The target, the PIN domain nuclease of a Sphingomonas toxin-antitoxin system, had the sequence: MRYLLDTHTLIWWWDQTDRLSPNVIAVLQSRESDVFVSAATAWELGTKFRFGKLPTLGARIETYGQSLVEDGFKPLDVRPDHGLRGGLLGGDHRDPFDRLLAAQALVEDLTVLTRDPEIGRFGCKVFW

The starting design, a minibinder of 63 residues, had the sequence: MRRRRRNRDFDEFYEQFMQYLILYFSGLLTGSEAREFRRFLEDNEDLLSDFLDYWDELYEEEQ

Computed backbone of the complex, before any changes:
Amino acid sequence: MRYLLDTHTLIWWWDQTDRLSPNVIAVLQSRESDVFVSAATAWELGTKFRFGKLPTLGARIETYGQSLVEDGFKPLDVRPDHGLRGGLLGGDHRDPFDRLLAAQALVEDLTVLTRDPEIGRFGCKVFW
Amino acid sequence: MRRRRRNRDFDEFYEQFMQYLILYFSGLLTGSEAREFRRFLEDNEDLLSDFLDYWDELYEEEQ
């Protein structure tokens, strides 16, 4: 089964796993799960780290690519077809990262691992 | 209230950020547009930091 992490899920996996549901932990620990992390998440993490908002994650962020490999997670580039789908989605505009993740999930047929049910309003599959 | 700040500068930042974000990540901006967006972010780092806090607050409130 193929999954896309939202940024908070990745942060909590690295630092605060008690905030993850048991279902999500099982997915992230399974070798049968294909788990993807968006390049948009990488940008968000780098930006938050530069602002001092992620004080415990420095080692993970400084070796970000290796950290993903060690967890069995795959990077997912943002492509023009993701952008096109994101622009075609209607609806509320409160959370630009959710719109992009939803677009990627729809184009790539991924299920978003998120505690925020609002991303599912764009029509993508969500799991928690 | 300390949950988040909303004022005219933040709302204007939010609208411009929203307008360009998906295009920037998707590679759909021209080279000059991408440089302009990066400069916009660099010139507004305090507001970008506030936006990231705002998004975290919304995420927690949607539970």

The site combined a largely nonpolar surface, including target W43, F51, P96, F97 and L100, with charged target residues such as R19, R50, K53, R94, D95, R115 and D116. The binder met it mainly through its first and third helices. Each mutant was made from the best design so far, the incumbent, and compared with it. All structures and outcomes described here were predicted by a model, and none was tested experimentally.

The binder change L48→K was likely a large setback. In the third helix, L48 had rested against target T47 and F51, whereas the lysine mutant could not be placed on the target with confidence. A charged side chain was presumably a poor substitute for leucine against that surface.

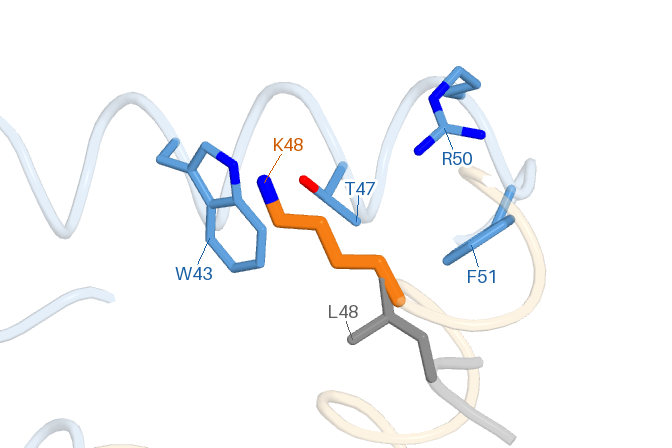
Binder L48→K, laid onto the earlier design's pose near target W43, T47, R50 and F51, with the old side chain gray, the new one orange and target residues blue. The close-ups each come from a single predicted structure, whose polar contacts are dashed; the text goes by what most predictions agree on, which may be fewer bonds.

In the model, E45→D appeared to be neutral, and the starting design remained the incumbent. Like the glutamate, the aspartate in the third helix formed a salt bridge with target R50 and lay against target F51, suggesting that either length of acid could serve.

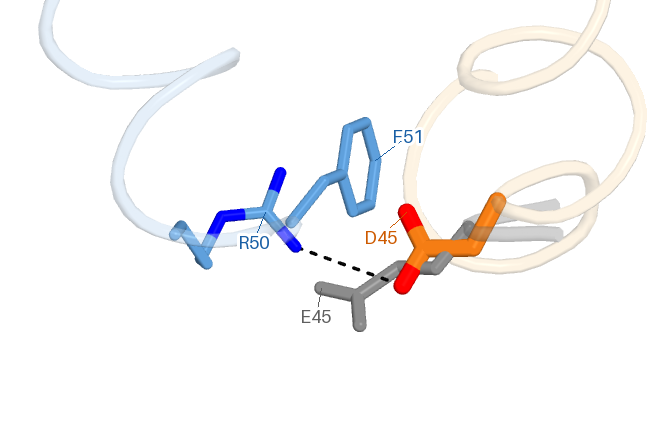
Binder E45→D beside target R50 and F51.

The S26→N mutant looked, by prediction, like a worse binder than the incumbent. The serine, in the first helix, had formed a hydrogen bond to the backbone of target G83. No reliable pose emerged with asparagine, whose larger side chain may have been hard to fit so near the target's main chain.

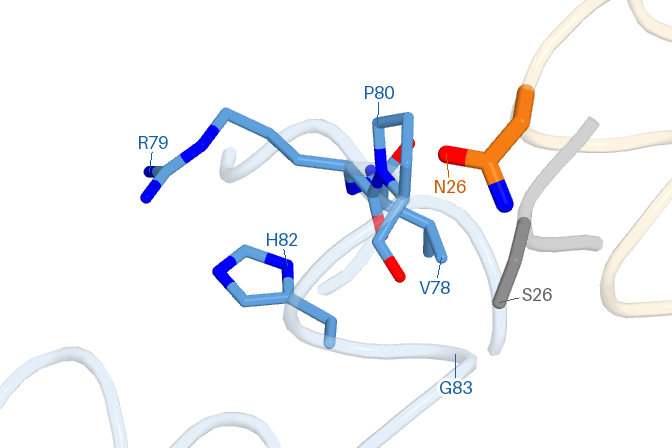
Binder S26→N near target V78, P80 and G83.

Together, W55→N and Y59→K left the binder's predicted hold about as it was, and neither was kept. In the third helix, N55 preserved the tryptophan's contact with target D95 and added a hydrogen bond to it. Y59 had lain among target D6, H8, W12, R115 and D116, hydrogen bonding to D6 and the R115 backbone; lysine instead paired with target D95 and D98. These new polar contacts may have offset the loss of the ring and of the salt bridge from binder E60 to target R115.

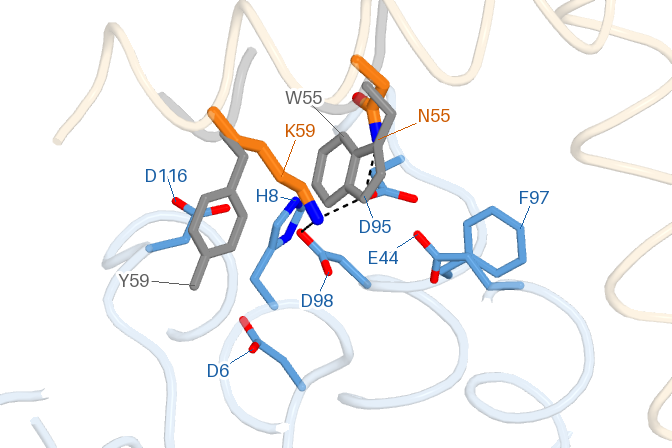
Binder W55→N and Y59→K among target D6, H8, D95 and D98.

The combination of E15→D and E62→S was likely an improvement, and it became the incumbent. Position 15, in the first helix, made no persistent target contact with either acid. E62, in the terminal loop, had formed a salt bridge with target R94 but also sat near the acidic target D116 and E118, whereas serine hydrogen bonded to D116. Binder Y24 and F25 also gained contacts with target W43 and A39, respectively. Relief of charge repulsion was a plausible cause, although neither change was tested alone.

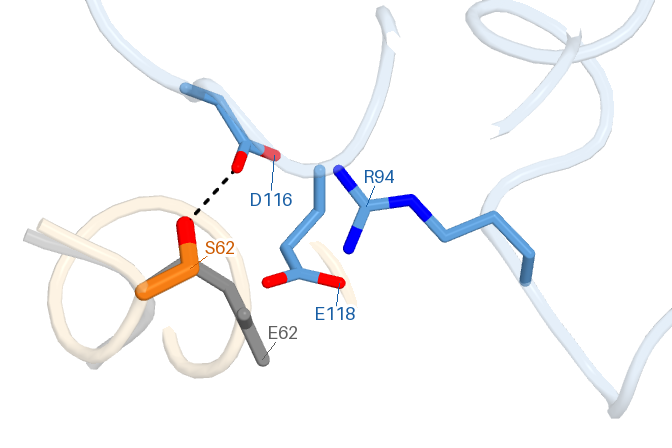
Binder E62→S beside target R94, D116 and E118.

L52→M appeared to boost computed binding and was carried forward. This third-helix leucine had touched target K48, F51 and K53. Methionine kept K48 and F51, gave up K53, and reached target T47 and F97, perhaps because its longer, unbranched chain could follow the surface more closely.

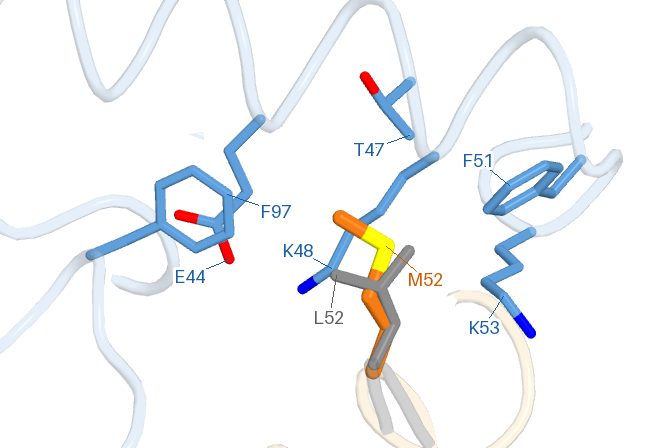
Binder L52→M among target T47, K48, F51, K53 and F97.

The mutant bearing L21→T and L28→M looked like a worse binder than the incumbent in the model. L21, in the first helix, had lain against target P96 and F97, but threonine maintained no contact. In the following loop, neither leucine nor methionine at position 28 engaged the target consistently, so the contacts pointed tentatively to position 21.

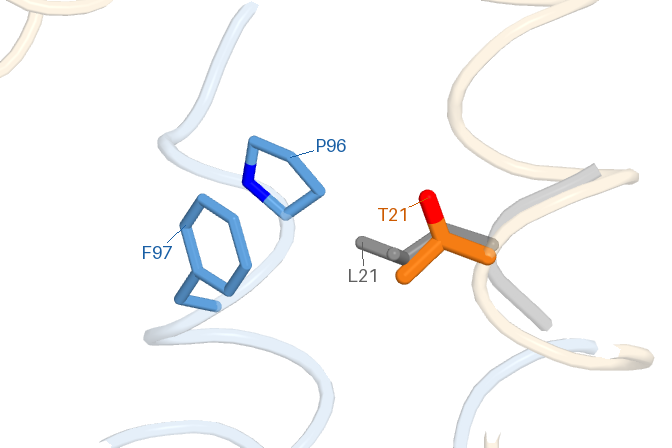
Binder L21→T, from the double mutant, near target P96 and F97.

On its own, L21→T left the predicted hold looser than the incumbent's. Threonine only grazed target P96 and no longer reached target F97. This change was thus sufficient for a setback, probably because a short, polar side chain could not cover those rings as leucine had.

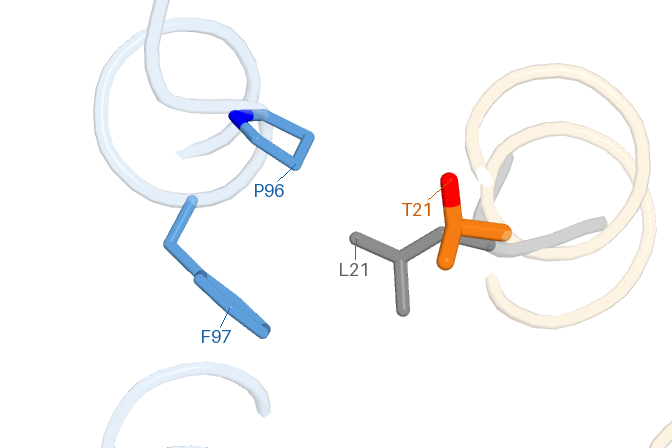
Binder L21→T alone, near target P96 and F97.

Pairing W55→I with Y59→R was likely a wash, and the incumbent stood. Isoleucine retained the tryptophan's contact with target D95 but not with P96. Arginine gave up the tyrosine's hydrogen bonds to target D6, T114 and the R115 backbone, and formed salt bridges with target E44 and D95. As with lysine, one set of interactions seemed to have been traded for another of similar worth.

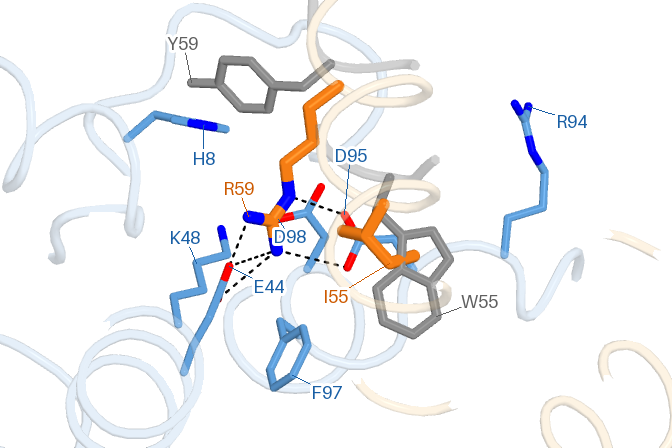
Binder W55→I and Y59→R among target H8, E44, K48 and D95.

Y59→R alone appeared neutral in the calculations and was not retained. Arginine again touched target H8 and paired with target E44 and D95, but it lay near the like charge of target K48 and lacked the ring's contact with target W12. Hydrogen bonds from binder D56 to target H8 and between binder S49 and target K53, through the backbone, also disappeared. These costs may have cancelled the benefit of the salt bridges.

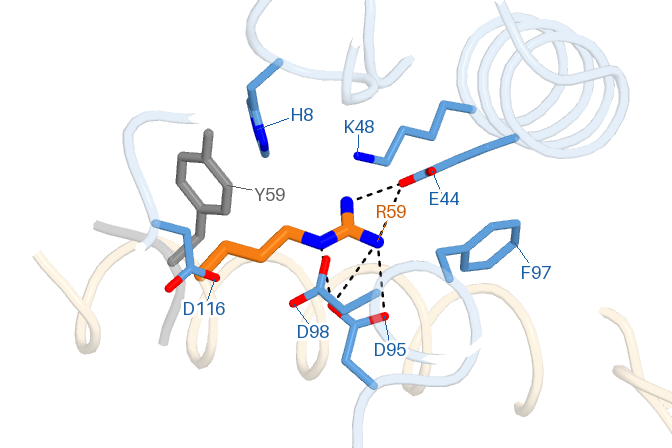
Binder Y59→R among target H8, E44, K48 and D95.

The L41→Q mutant was predicted to be a far worse binder than the incumbent. From the second helix, leucine had pressed against target W43, while glutamine merely brushed target W43 and R50. Other contacts shifted too, with binder M52 leaving target F51 and binder Y59 leaving target D6. The size of the loss suggested that the tryptophan needed a nonpolar partner here.

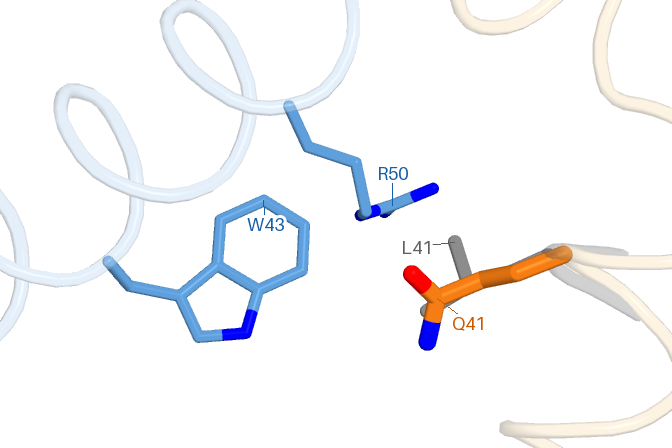
Binder L41→Q beside target W43 and R50.

S26→Q loosened the modelled hold on the target. In this incumbent the serine simply touched target P80, and glutamine touched both P80 and G83. Elsewhere, binder D11 gained a hydrogen bond to target H93, and binder Y14 lost its packing against target R94. These contacts did not clearly explain the result, although the setbacks with both amides were consistent with a preference for a small residue.

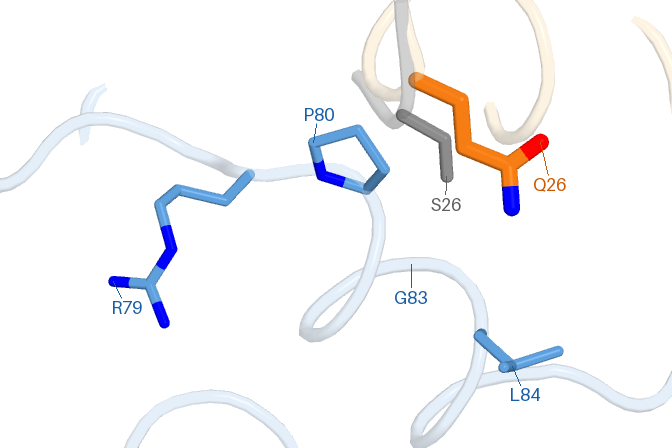
Binder S26→Q near target R79, P80, G83 and L84.

W55→I by itself likely made little difference, and it was not adopted. Tryptophan had rested on target D95 and P96, and isoleucine rested on D95 and F97. Binder F51 picked up a contact with target P96, which may have compensated for the smaller side chain.

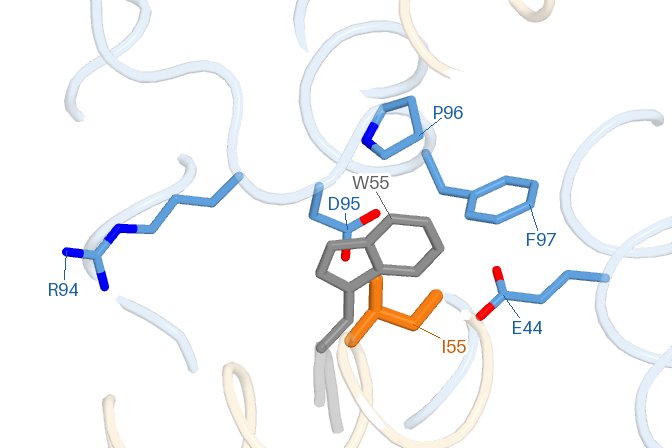
Binder W55→I beside target D95, P96 and F97.

According to the model, E60→G appeared to compromise binding severely. The glutamate had formed salt bridges from the third helix to target R19 and R115, and the mutant had no dependable placement on the target. Glycine removed the charge and may also have destabilized the helix; the two effects could not be separated.

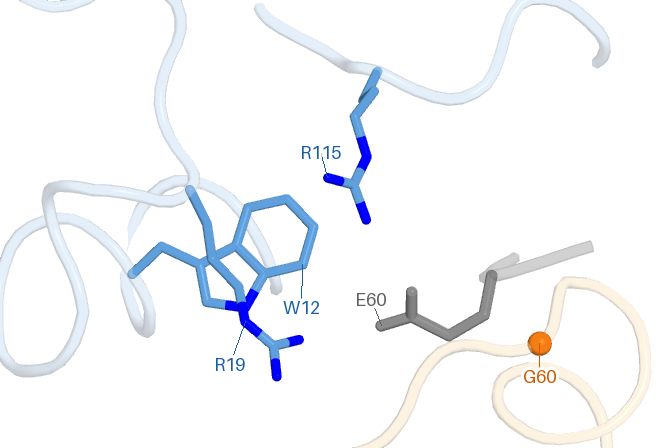
Binder E60→G near target W12, R19 and R115.

The F25→L mutant looked like a better binder in the prediction and replaced the incumbent. In the first helix, phenylalanine had contacted target A40, W43, V78 and L100. Leucine kept W43 and L100 and exchanged the others for target F97. The smaller, still nonpolar side chain may have fitted more comfortably among the target's aromatic rings.

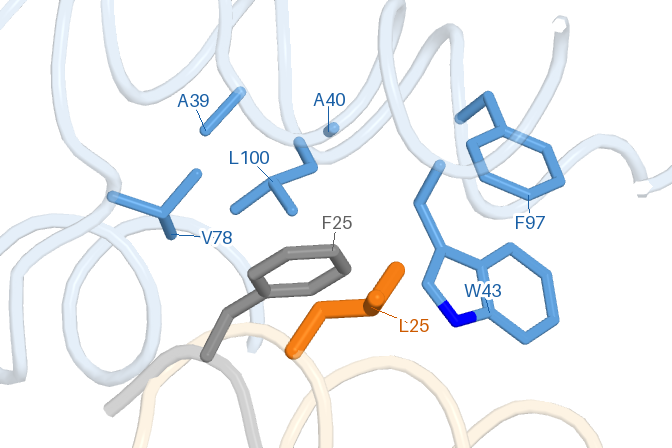
Binder F25→L among target A40, W43, V78, F97 and L100.

Made in this new background, L21→T left the computed hold looser. Leucine now spanned target W43, P96 and F97, of which threonine reached only P96. Binder L48 and L58 also lost contact with target T47 and R94, respectively. Gains elsewhere, including a hydrogen bond from binder S26 to the backbone of target G83, were apparently insufficient compensation.

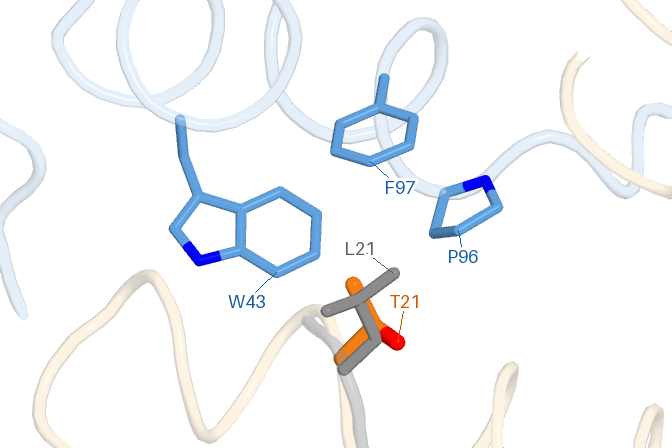
Binder L21→T beside target W43, P96 and F97.

Combining L21→T with L28→M in the same incumbent was likely a setback. Threonine made only a glancing contact with target F97. L28 had here touched target P80 and G83, and methionine kept only P80. Binder F17 gained contacts with target W43, P96 and F97, while binder D15 lost a salt bridge to target R94. Since L21→T was unfavorable alone, the part played by M28 remained unresolved.

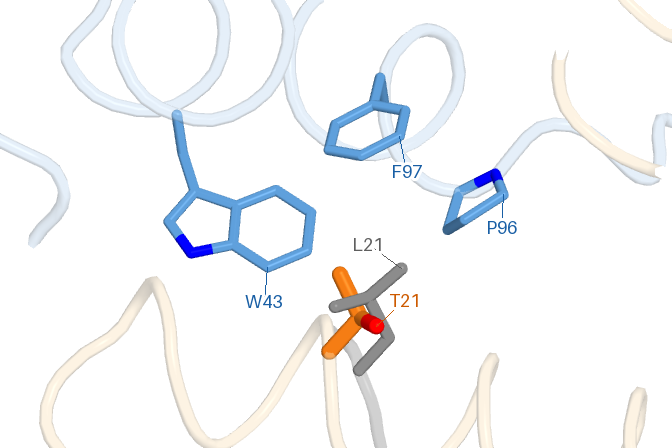
Binder L21→T, from the double mutant, beside target W43, P96 and F97.

The best design overall therefore carried E15→D, F25→L, L52→M and E62→S. It was predicted to be far better than the starting design, with a confidently modelled interface, and had the sequence: MRRRRRNRDFDEFYDQFMQYLILYLSGLLTGSEAREFRRFLEDNEDLLSDFMDYWDELYEESQ

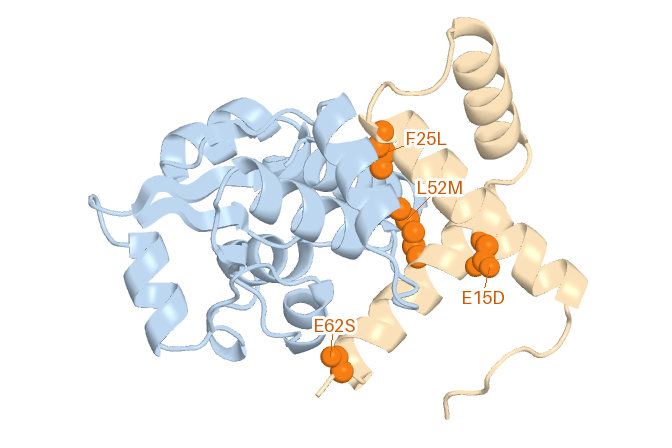
The final complex, with the target pale blue, the binder pale orange and the side chains that differ from the start as orange spheres.

Taken together, the predictions favored a binder that covered the target's nonpolar surface with aliphatic side chains of moderate size. Leucines at binder positions 21, 25 and 41 collectively met target W43, P96, F97 and L100, leucine at 48 met target T47 and F51, and methionine at 52 reached from target F51 to F97. Around this core, the predictions favored glutamate at binder position 60 facing target R19 and R115, and accepted either acid at 45 facing target R50. They also favored serine at 62 beside target D116, at least in company with aspartate at 15, which paired with target R94 in the final design.

Binder positions 55 and 59 were more permissive than their extensive contacts suggested, accepting isoleucine and arginine, or asparagine and lysine together, without clear gain or loss. The changes to avoid, on these predictions, were polar or charged replacements for the leucines at 21, 41 and 48, larger amides in place of the serine at 26, and glycine in place of the glutamate at 60.